User: The target is a BrnT family toxin: MSYLSFEWDPNKAISNKRKHGVTFDEAESVFYDEFARVISDPDGSIGEERFIIMGKSEQYNTLVVCHCYRDSDERIRIISARKAEKRERKQYEDYRYA
The starting binder is an antibody Fv: VH: QVQLVQSGAEVKKPGSSVKVSCKASGGSSLFRIVHWVRQAPGQGLEYLGYILQRYGVTNYNEKFKGRVTITADKSTSTAYMELSSLRSEDTAVYYCARGKESDDGGSFGYWGQGTMVTVSS VL: DVVMTQSPLSLPVTLGQPASISCRSSQSLLDSDGNNWLYWFQQRPGQSPRRLIYKASNRDSGVPDRFSGSGSGTDFTLKISRVEAEDVGVYYCMQLYQRPYTFGQGTKLEIK

Structure prediction before any mutation:
Amino acid sequence: MSYLSFEWDPNKAISNKRKHGVTFDEAESVFYDEFARVISDPDGSIGEERFIIMGKSEQYNTLVVCHCYRDSDERIRIISARKAEKRERKQYEDYRYA
Amino acid sequence: QVQLVQSGAEVKKPGSSVKVSCKASGGSSLFRIVHWVRQAPGQGLEYLGYILQRYGVTNYNEKFKGRVTITADKSTSTAYMELSSLRSEDTAVYYCARGKESDDGGSFGYWGQGTMVTVSS
Amino acid sequence: DVVMTQSPLSLPVTLGQPASISCRSSQSLLDSDGNNWLYWFQQRPGQSPRRLIYKASNRDSGVPDRFSGSGSGTDFTLKISRVEAEDVGVYYCMQLYQRPYTFGQGTKLEIK
């Protein structure tokens, strides 16, 4: 079992919690959801390749987490996190229970 | 220390497809982004796309407009690039590349040896 | 697409003399965190490309300190302080700022 390593900008974490009500600590847990779905960031990357993961947190929220990979893809930088919208939750549930 | 070993040279006819493999030694590389780049004889380098092996997530250079498919097989630590509807212009050496461990450079720290694909009628 | 323009395209150099290669991008490669997404690669004859410099100025491990990168935004330079015989090859800049990632045309360094 490999552990995932996480990092983030502390100021971004504070502003993300204020804006979206989601801590980056909760966002970490999404990466252990075996049914999480990952896509390339559709808005394109500026600098590092960015990805979107959607999955269940340990607090049972469906989250959408923007991130990139550092140091051998085992180090994950969390950029932003928010709760999934109704349509997104439906897409996740359709995939998980198909 | 990671080595990227690619499949051997191929000679193909126009209109056919080619599938090039890239195998990483060293196990943990399954979690890496693998990039594909090509180089026509005597010419420069051209980016094709990548795969995030852990999740099978891909992104392609739109220039190839549905002709390129990148896949991975986690059980063998192997990434694949398939180019379809081959043309003579696709004659090139095809490379895979990825990042190094403990490296904030991110990408292109290790390169495969290259696979020559010749498209001729 | 971001266009990467190298000059010169051919660079004959006397052994032991400095060499300088310019790379210009059609748009800024500087992100909001202060990183320039410009990489330099060396390709010796018959070999795969080798990363020399990442993020404009960071020398890759195992790369001799006679190689250095500088620049920001749209203008970047690779310098070799004292050219050695093993430096013969083609040098490429590459931007990783915006998809699709693109390379310069290459600069062929030769010993004259």
């Amino acid at each position: 079992m490999s552990y995932l390593s996480f990092e983030w900008d502390p100021n971004k974490a504070i502003s993300n919690k204020r804006k979206h009500g989601v801590t980056f600590d909760e966002a970490e847990s999404v990466f252990y959801d075996e049914f999480a779905r990952v896509i390339s960031d559709p808005d394109g990357s500026i600098g590092e390749e960015r990805f979107i993961i959607m999955g269940k947190s340990e607090q049972y929220n469906t989250l959408v987490v923007c991130h990139c990979y550092r140091d051998s893809d085992e180090r994950i930088r969390i950029i932003s996190a928010r709760k999934a919208e109704k349509r997104e939750r439906k897409q996740y549930e359709d995939y998980r229970y198909a | 220390q990671v080595q990227l070993v690619q499949s051997g040279a191929e000679v193909k006819k126009p209109g056919s497809s080619v599938k090039v493999s890239c195998k990483a030694s060293g196990g943990s590389s399954l979690f890496r982004i693998v990039h594909w780049v090509r180089q026509a004889p005597g010419q420069g380098l051209e980016y094709l796309g990548y795969i995030l092996q852990r999740y099978g997530v891909t992104n392609y250079n739109e220039k190839f407009k549905g002709r390129v498919t990148i896949t991975a097989d986690k059980s063998t630590s192997t990434a694949y690039m398939e180019l379809s509807s081959l043309r003579s212009e696709d004659t090139a050496v095809y490379y895979c590349a990825r990042g190094k461990e403990s490296d904030d450079g991110g990408s292109f720290g290790y390169w495969g040896q290259g696979t020559m694909v010749t498209v001729s009628s | 697409d971001v266009v990467m323009t190298q000059s010169p395209l051919s660079l004959p150099v006397t052994l032991g003399q400095p060499a300088s290669i310019s790379c210009r991008s059609s748009q800024s490669l500087l992100d909001s965190d202060g990183n320039n997404w410009l990489y330099w690669f060396q390709q010796r004859p018959g070999q795969s490309p080798r990363r020399l410099i990442y993020k404009a100025s960071n020398r890759d491990s195992g790369v001799p300190d006679r190689f250095s990168g500088s620049g920001s935004g749209t203008d970047f330079t690779l310098k070799i302080s004292r050219v050695e015989a093993e430096d013969v090859g083609v040098y490429y800049c590459m931007q990783l700022y915006q998809r699709p990632y693109t390379f310069g045309q290459g600069t062929k360094l030769e010993i004259k």
Where do they meet?

Advisor: The VH loops cover target strand residues V38, F51 and Y69 and reach the loop at S72 and D73. VL lies against the loop from D41 to E49. Numbering is sequential along each chain, and residues without a VH or VL label are the target's. Nothing here is measured in a lab: the structures are computed, and each effect is judged from the predicted interface.

User: The first round is VH L52V, in CDR-H2, where leucine rests against F51 and Y69. Is the variant a stronger or weaker binder than the start?

Advisor: A far weaker one, by prediction. It has no reliable pose, so its contacts are unknown. Valine may be too short to reach both aromatic rings. The start remains the working design.

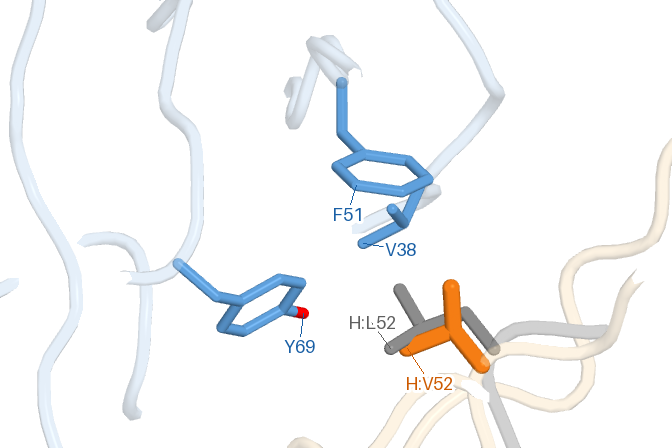
VH L52V beside V38, F51 and Y69, with the old side chain gray, the new one orange and target residues blue. Throughout, dashed lines are the polar contacts of just the one model drawn; only those that persist from model to model count as bonds in the text.

User: VH S102, in CDR-H3, only grazes D71. Is VH S102G better, worse or equivalent?

Advisor: A better predicted binder, and the new working design. Glycine still only grazes D71, and VH I33 loses its backbone hydrogen bond to D73, so the contacts don't explain the gain. Glycine may let the loop bend more comfortably.

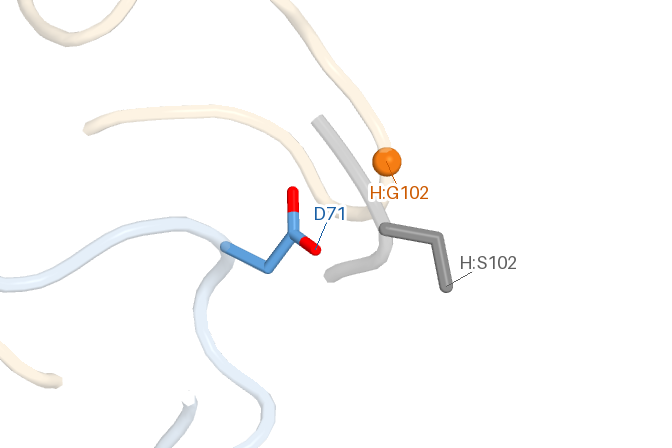
VH S102G beside target D71.

User: VH Y55, in CDR-H2, leans on V38. What is the verdict on VH Y55Q?

Advisor: Unfavourable; predicted binding goes down. Glutamine merely brushes Y69, and VH V57 loses its packing against S40. The broad ring probably covers this nonpolar patch better than a flexible amide.

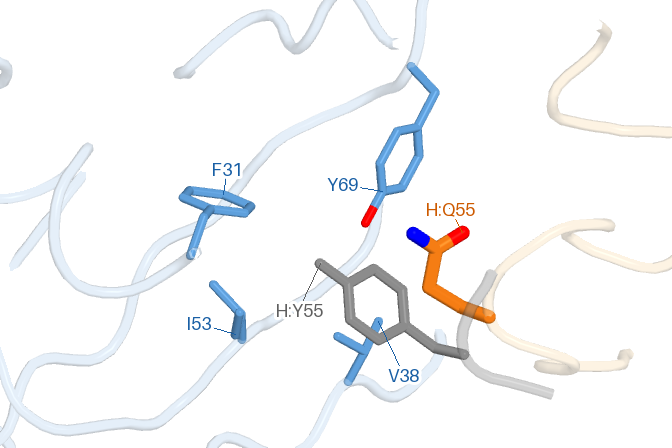
VH Y55Q with target F31, V38, I53 and Y69.

User: Nearby, VH V57 nestles against V38, I39, S40 and F51. Does VH V57I weaken or strengthen binding?

Advisor: It weakens modelled binding. Isoleucine keeps the other contacts but loses S40, while VH E101 gains packing against S72. The extra methyl group may disturb a snug fit.

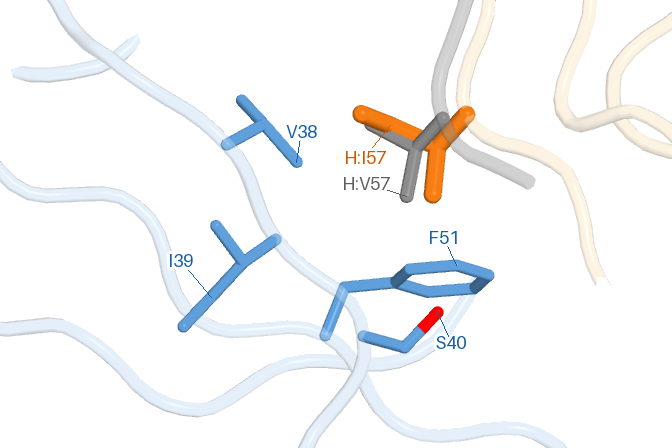
VH V57I with target V38, I39, S40 and F51.

User: In the working design, VH R32 of CDR-H1 lies against E74, forming a salt bridge and a hydrogen bond to its backbone. Does VH R32P raise, lower or preserve binding?

Advisor: It is predicted to lower it. Proline sits against Y69, S72 and D73, but the E74 bonds disappear. Losing a charged hydrogen-bond donor, or constraining the backbone, could be the cost.

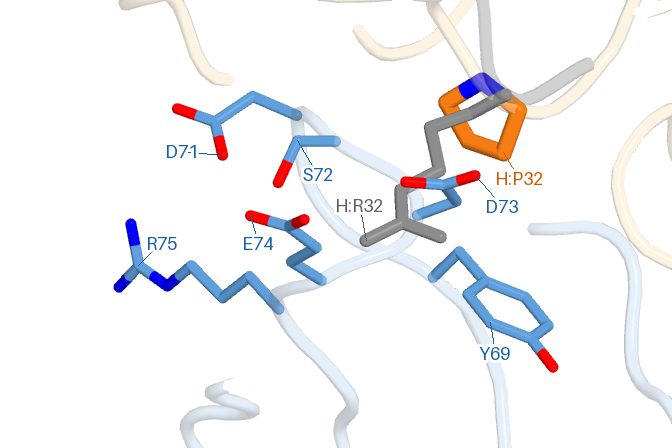
VH R32P with target Y69, S72, D73 and E74.

User: VL W37, in CDR-L1, lies across G47 and E48. After VL W37S, does the antibody bind more or less avidly?

Advisor: Less avidly, the prediction suggests. Serine hydrogen-bonds to the G47 backbone, which apparently cannot replace the large ring's packing. VL D33 also ends up near E48, where the like charges may repel.

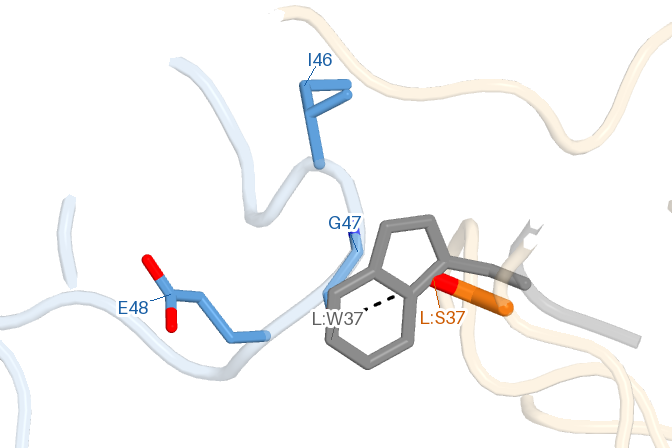
VL W37S with target I46, G47 and E48.

User: VL L96, in CDR-L3, just skims G47. Is the VL L96A variant stronger or weaker than the working design?

Advisor: Neither; it is predicted to bind equivalently, so leucine stays. Alanine skims G47 too, suggesting that leucine's bulk contributes little.

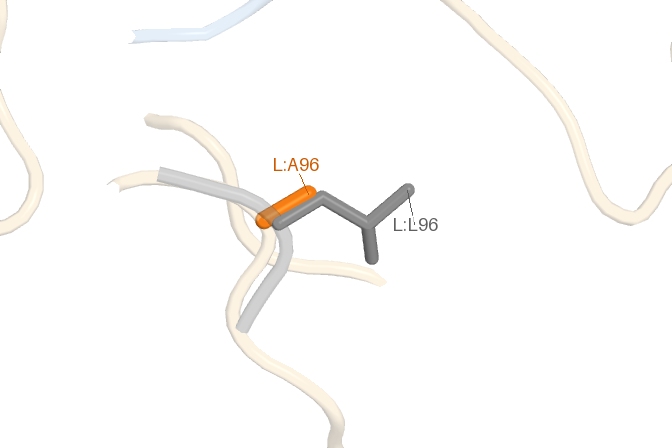
VL L96A, with no target residue near enough to draw.

User: VH L30, in CDR-H1, rests against E74. Evaluate VH L30K: better, worse or equivalent?

Advisor: Equivalent as computed, and not carried forward. Lysine hydrogen-bonds to the Y3 backbone instead, perhaps trading one peripheral contact for another of similar worth.

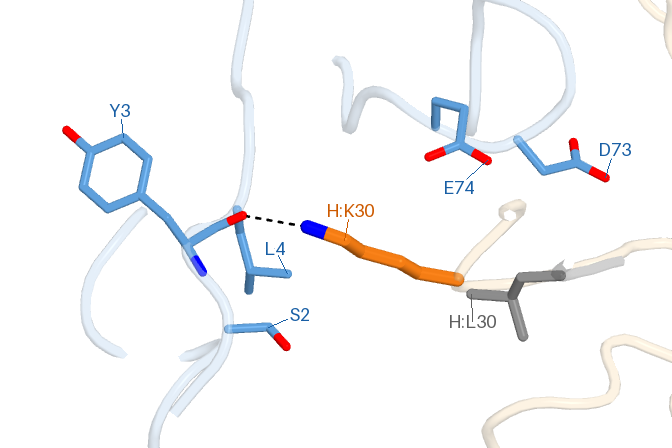
VH L30K, with the old binder laid onto the new pose, beside target S2, Y3, L4, D73 and E74.

User: VH Y50, in CDR-H2, hydrogen-bonds to S40 and E49 and presses against E49 and F51. What verdict does VH Y50E get?

Advisor: Unfavourable; modelled binding falls. Glutamate lands near E49, the pose shifts, and VH K100 gains a backbone hydrogen bond to S72. Charge repulsion and the loss of tyrosine's contacts probably both hurt.

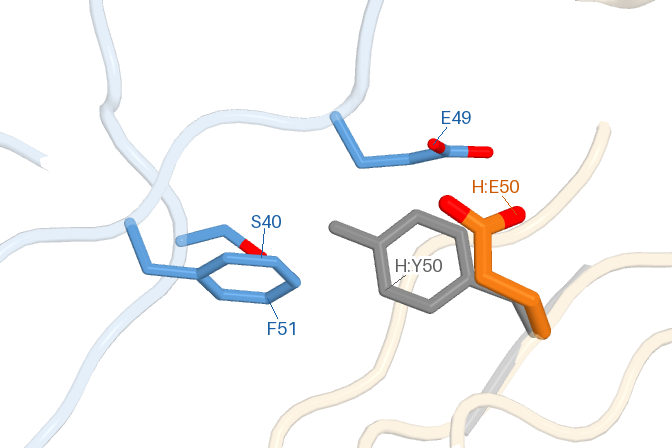
VH Y50E with target S40, E49 and F51.

User: VH E101, in CDR-H3, makes only faint contact with S72. Does VH E101S weaken or strengthen binding?

Advisor: It strengthens predicted binding and joins VH S102G in the working design. Serine only brushes D71 and S72, so direct contacts explain little. Removing a negative charge near D71 and D73 plausibly eases repulsion.

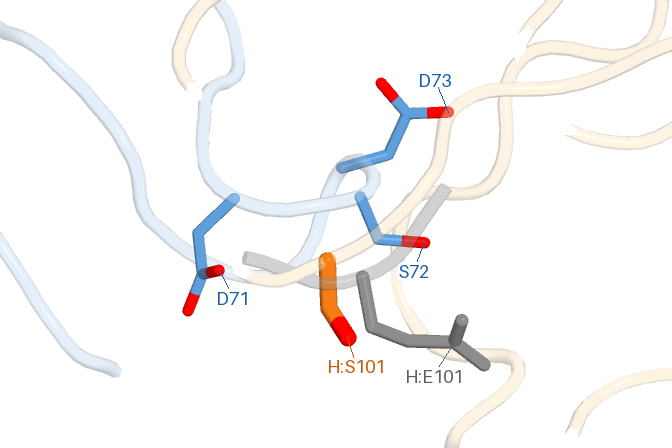
VH E101S with target D71, S72 and D73.

User: VH R32 now just grazes D73. Consider VH R32K: is binding raised, lowered or preserved?

Advisor: Preserved, by prediction, so arginine stays. Lysine hydrogen-bonds to S72 and its backbone, lies against D73 and forms a salt bridge with E74. Meanwhile VL L96 loses a backbone hydrogen bond with G47, which may offset those gains.

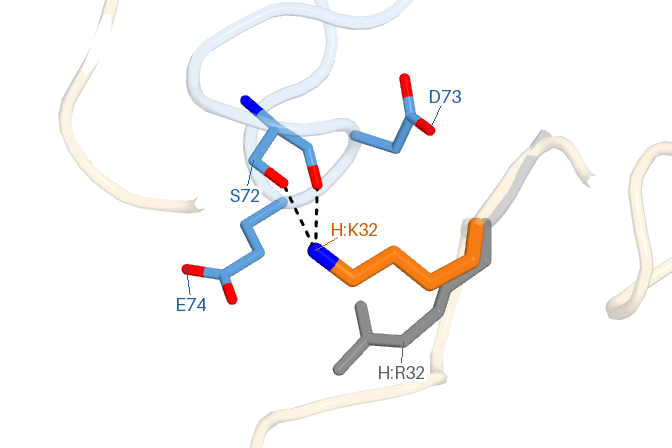
VH R32K with target S72, D73 and E74.

User: The working design has that bond between the backbones of VL L96 and target G47. After VL L96H, does it bind more or less avidly?

Advisor: More avidly, as modelled, and the mutation is kept. Histidine hydrogen-bonds to the G47 backbone, although VL Y101 loses its packing against E49. Since alanine makes no difference here, the benefit probably comes from a polar side chain that can reach the target's backbone.

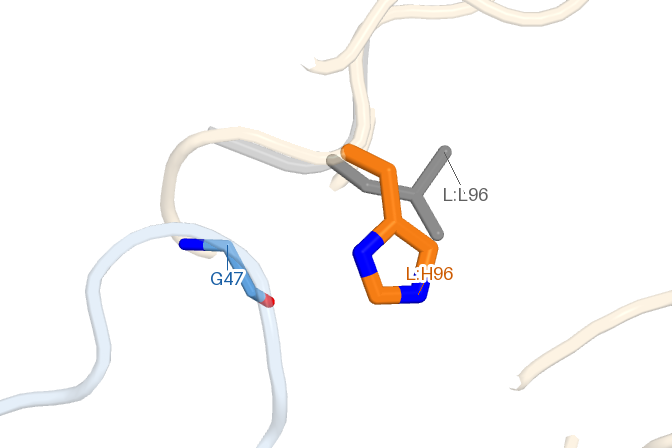
VL L96H beside target G47.

User: In this new working design, VH R32 still only grazes D73. Does VH R32K make a stronger or weaker binder this round?

Advisor: Neither; predicted binding is equivalent, and arginine remains. Lysine rests against S72. VH I33 gains packing against E49 but loses its backbone hydrogen bond to D73, and VH R98 loses a hydrogen bond to S72. Either basic residue seems to serve.

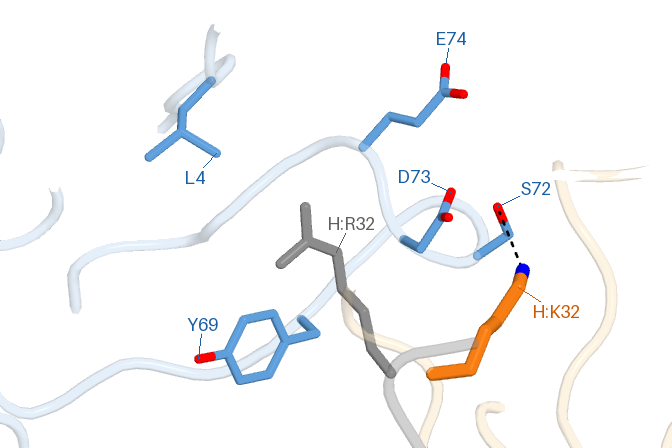
VH R32K with target L4, Y69, S72, D73 and E74.

User: VL D33, in CDR-L1, has no lasting contact with the target. Is VL D33E better, worse or equivalent?

Advisor: Equivalent in the prediction, and not kept. Glutamate finds no steady partner either, so lengthening the acid probably changes little.

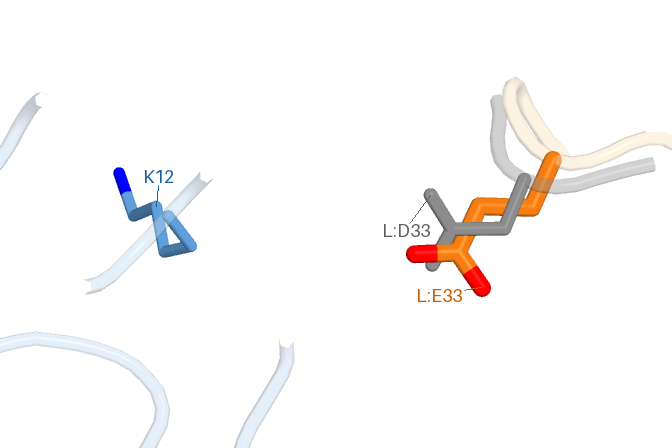
VL D33E with target K12.

User: VH S28, in CDR-H1, scarcely reaches E74. What is your verdict on VH S28R?

Advisor: Neutral; computed binding is flat, and serine stays. Arginine makes no consistent contact, suggesting that positive charge alone does little at this edge.

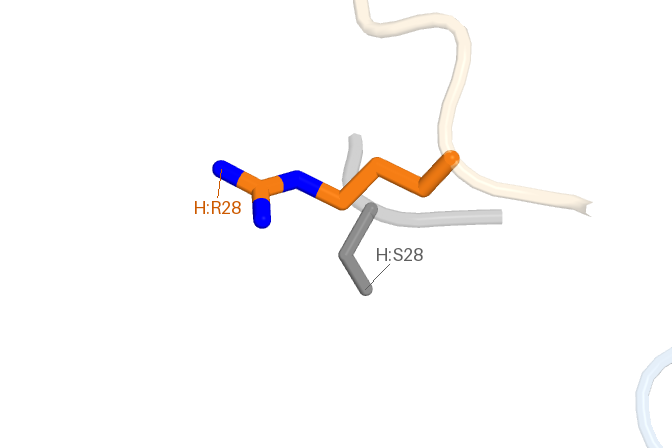
VH S28R, with no target residue near enough to draw.

User: VL R99, in CDR-L3, forms a salt bridge with E49. Does VL R99K weaken or strengthen binding?

Advisor: Neither; expected binding is steady, so arginine stays. Lysine keeps the salt bridge, while VL Y101 regains packing against E49 and VH Y50 loses its hydrogen bond to it. The shared positive charge is probably what matters.

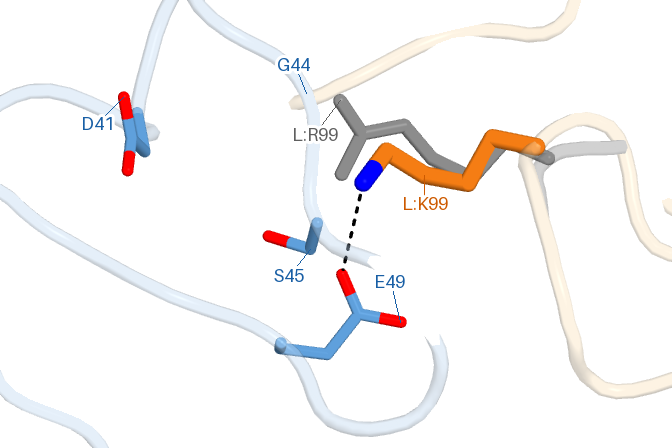
VL R99K with target D41, G44, S45 and E49.

User: VH S29, in CDR-H1, lightly brushes S72 and E74. Does VH S29H raise, lower or preserve binding?

Advisor: It preserves predicted binding and is not carried forward. Histidine only skims E74, so the position seems peripheral.

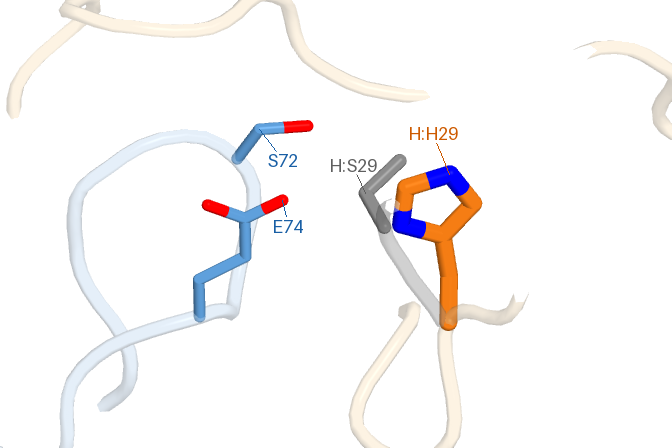
VH S29H with target S72 and E74.

User: Which design ranks best overall?

Advisor: The one carrying VH E101S/S102G and VL L96H. Its predicted binding is far better than the start's, with moderate confidence in the modelled interface.
Its sequence is: VH: QVQLVQSGAEVKKPGSSVKVSCKASGGSSLFRIVHWVRQAPGQGLEYLGYILQRYGVTNYNEKFKGRVTITADKSTSTAYMELSSLRSEDTAVYYCARGKSGDDGGSFGYWGQGTMVTVSS VL: DVVMTQSPLSLPVTLGQPASISCRSSQSLLDSDGNNWLYWFQQRPGQSPRRLIYKASNRDSGVPDRFSGSGSGTDFTLKISRVEAEDVGVYYCMQHYQRPYTFGQGTKLEIK

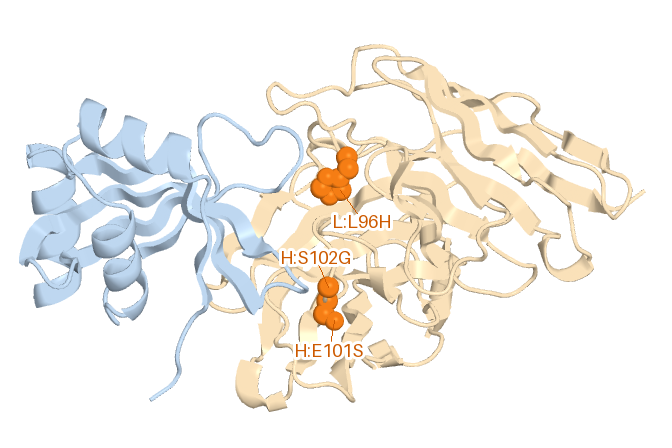
The whole final complex, with the target pale blue, the binder pale orange and the side chains that differ from the start as orange spheres.

User: What does this target want from a binder?

Advisor: The predictions favor closely fitted nonpolar cover over the target's strands: VH L52 against F51 and Y69, aromatic VH Y55 on V38, and compact VH V57 across V38 to S40. VH I33 also covers F51, though no mutation tests it.

Around E49, they favor hydrogen-bond donors and positive charge, supplied by VH Y50, VL Y101 and arginine or lysine at VL 99. The neighbouring loop suits a large ring at VL W37 and hydrogen bonds to G47, from the VL H96 side chain and the VL Y97 backbone.

Beside the acidic D71 to E74 stretch, they favor small, uncharged residues at VH 101 and 102, and accept either arginine or lysine at VH 32. In the best design, the backbones of VH G99 and VH G102 hydrogen-bond to S72 and D71 respectively, and VH R98 also bonds to S72.

They argue against shortening VH L52 above all, and also against stripping the rings from VH Y55 or VL W37, enlarging VH V57, putting proline at VH 32, or placing an acid next to E49 at VH 50.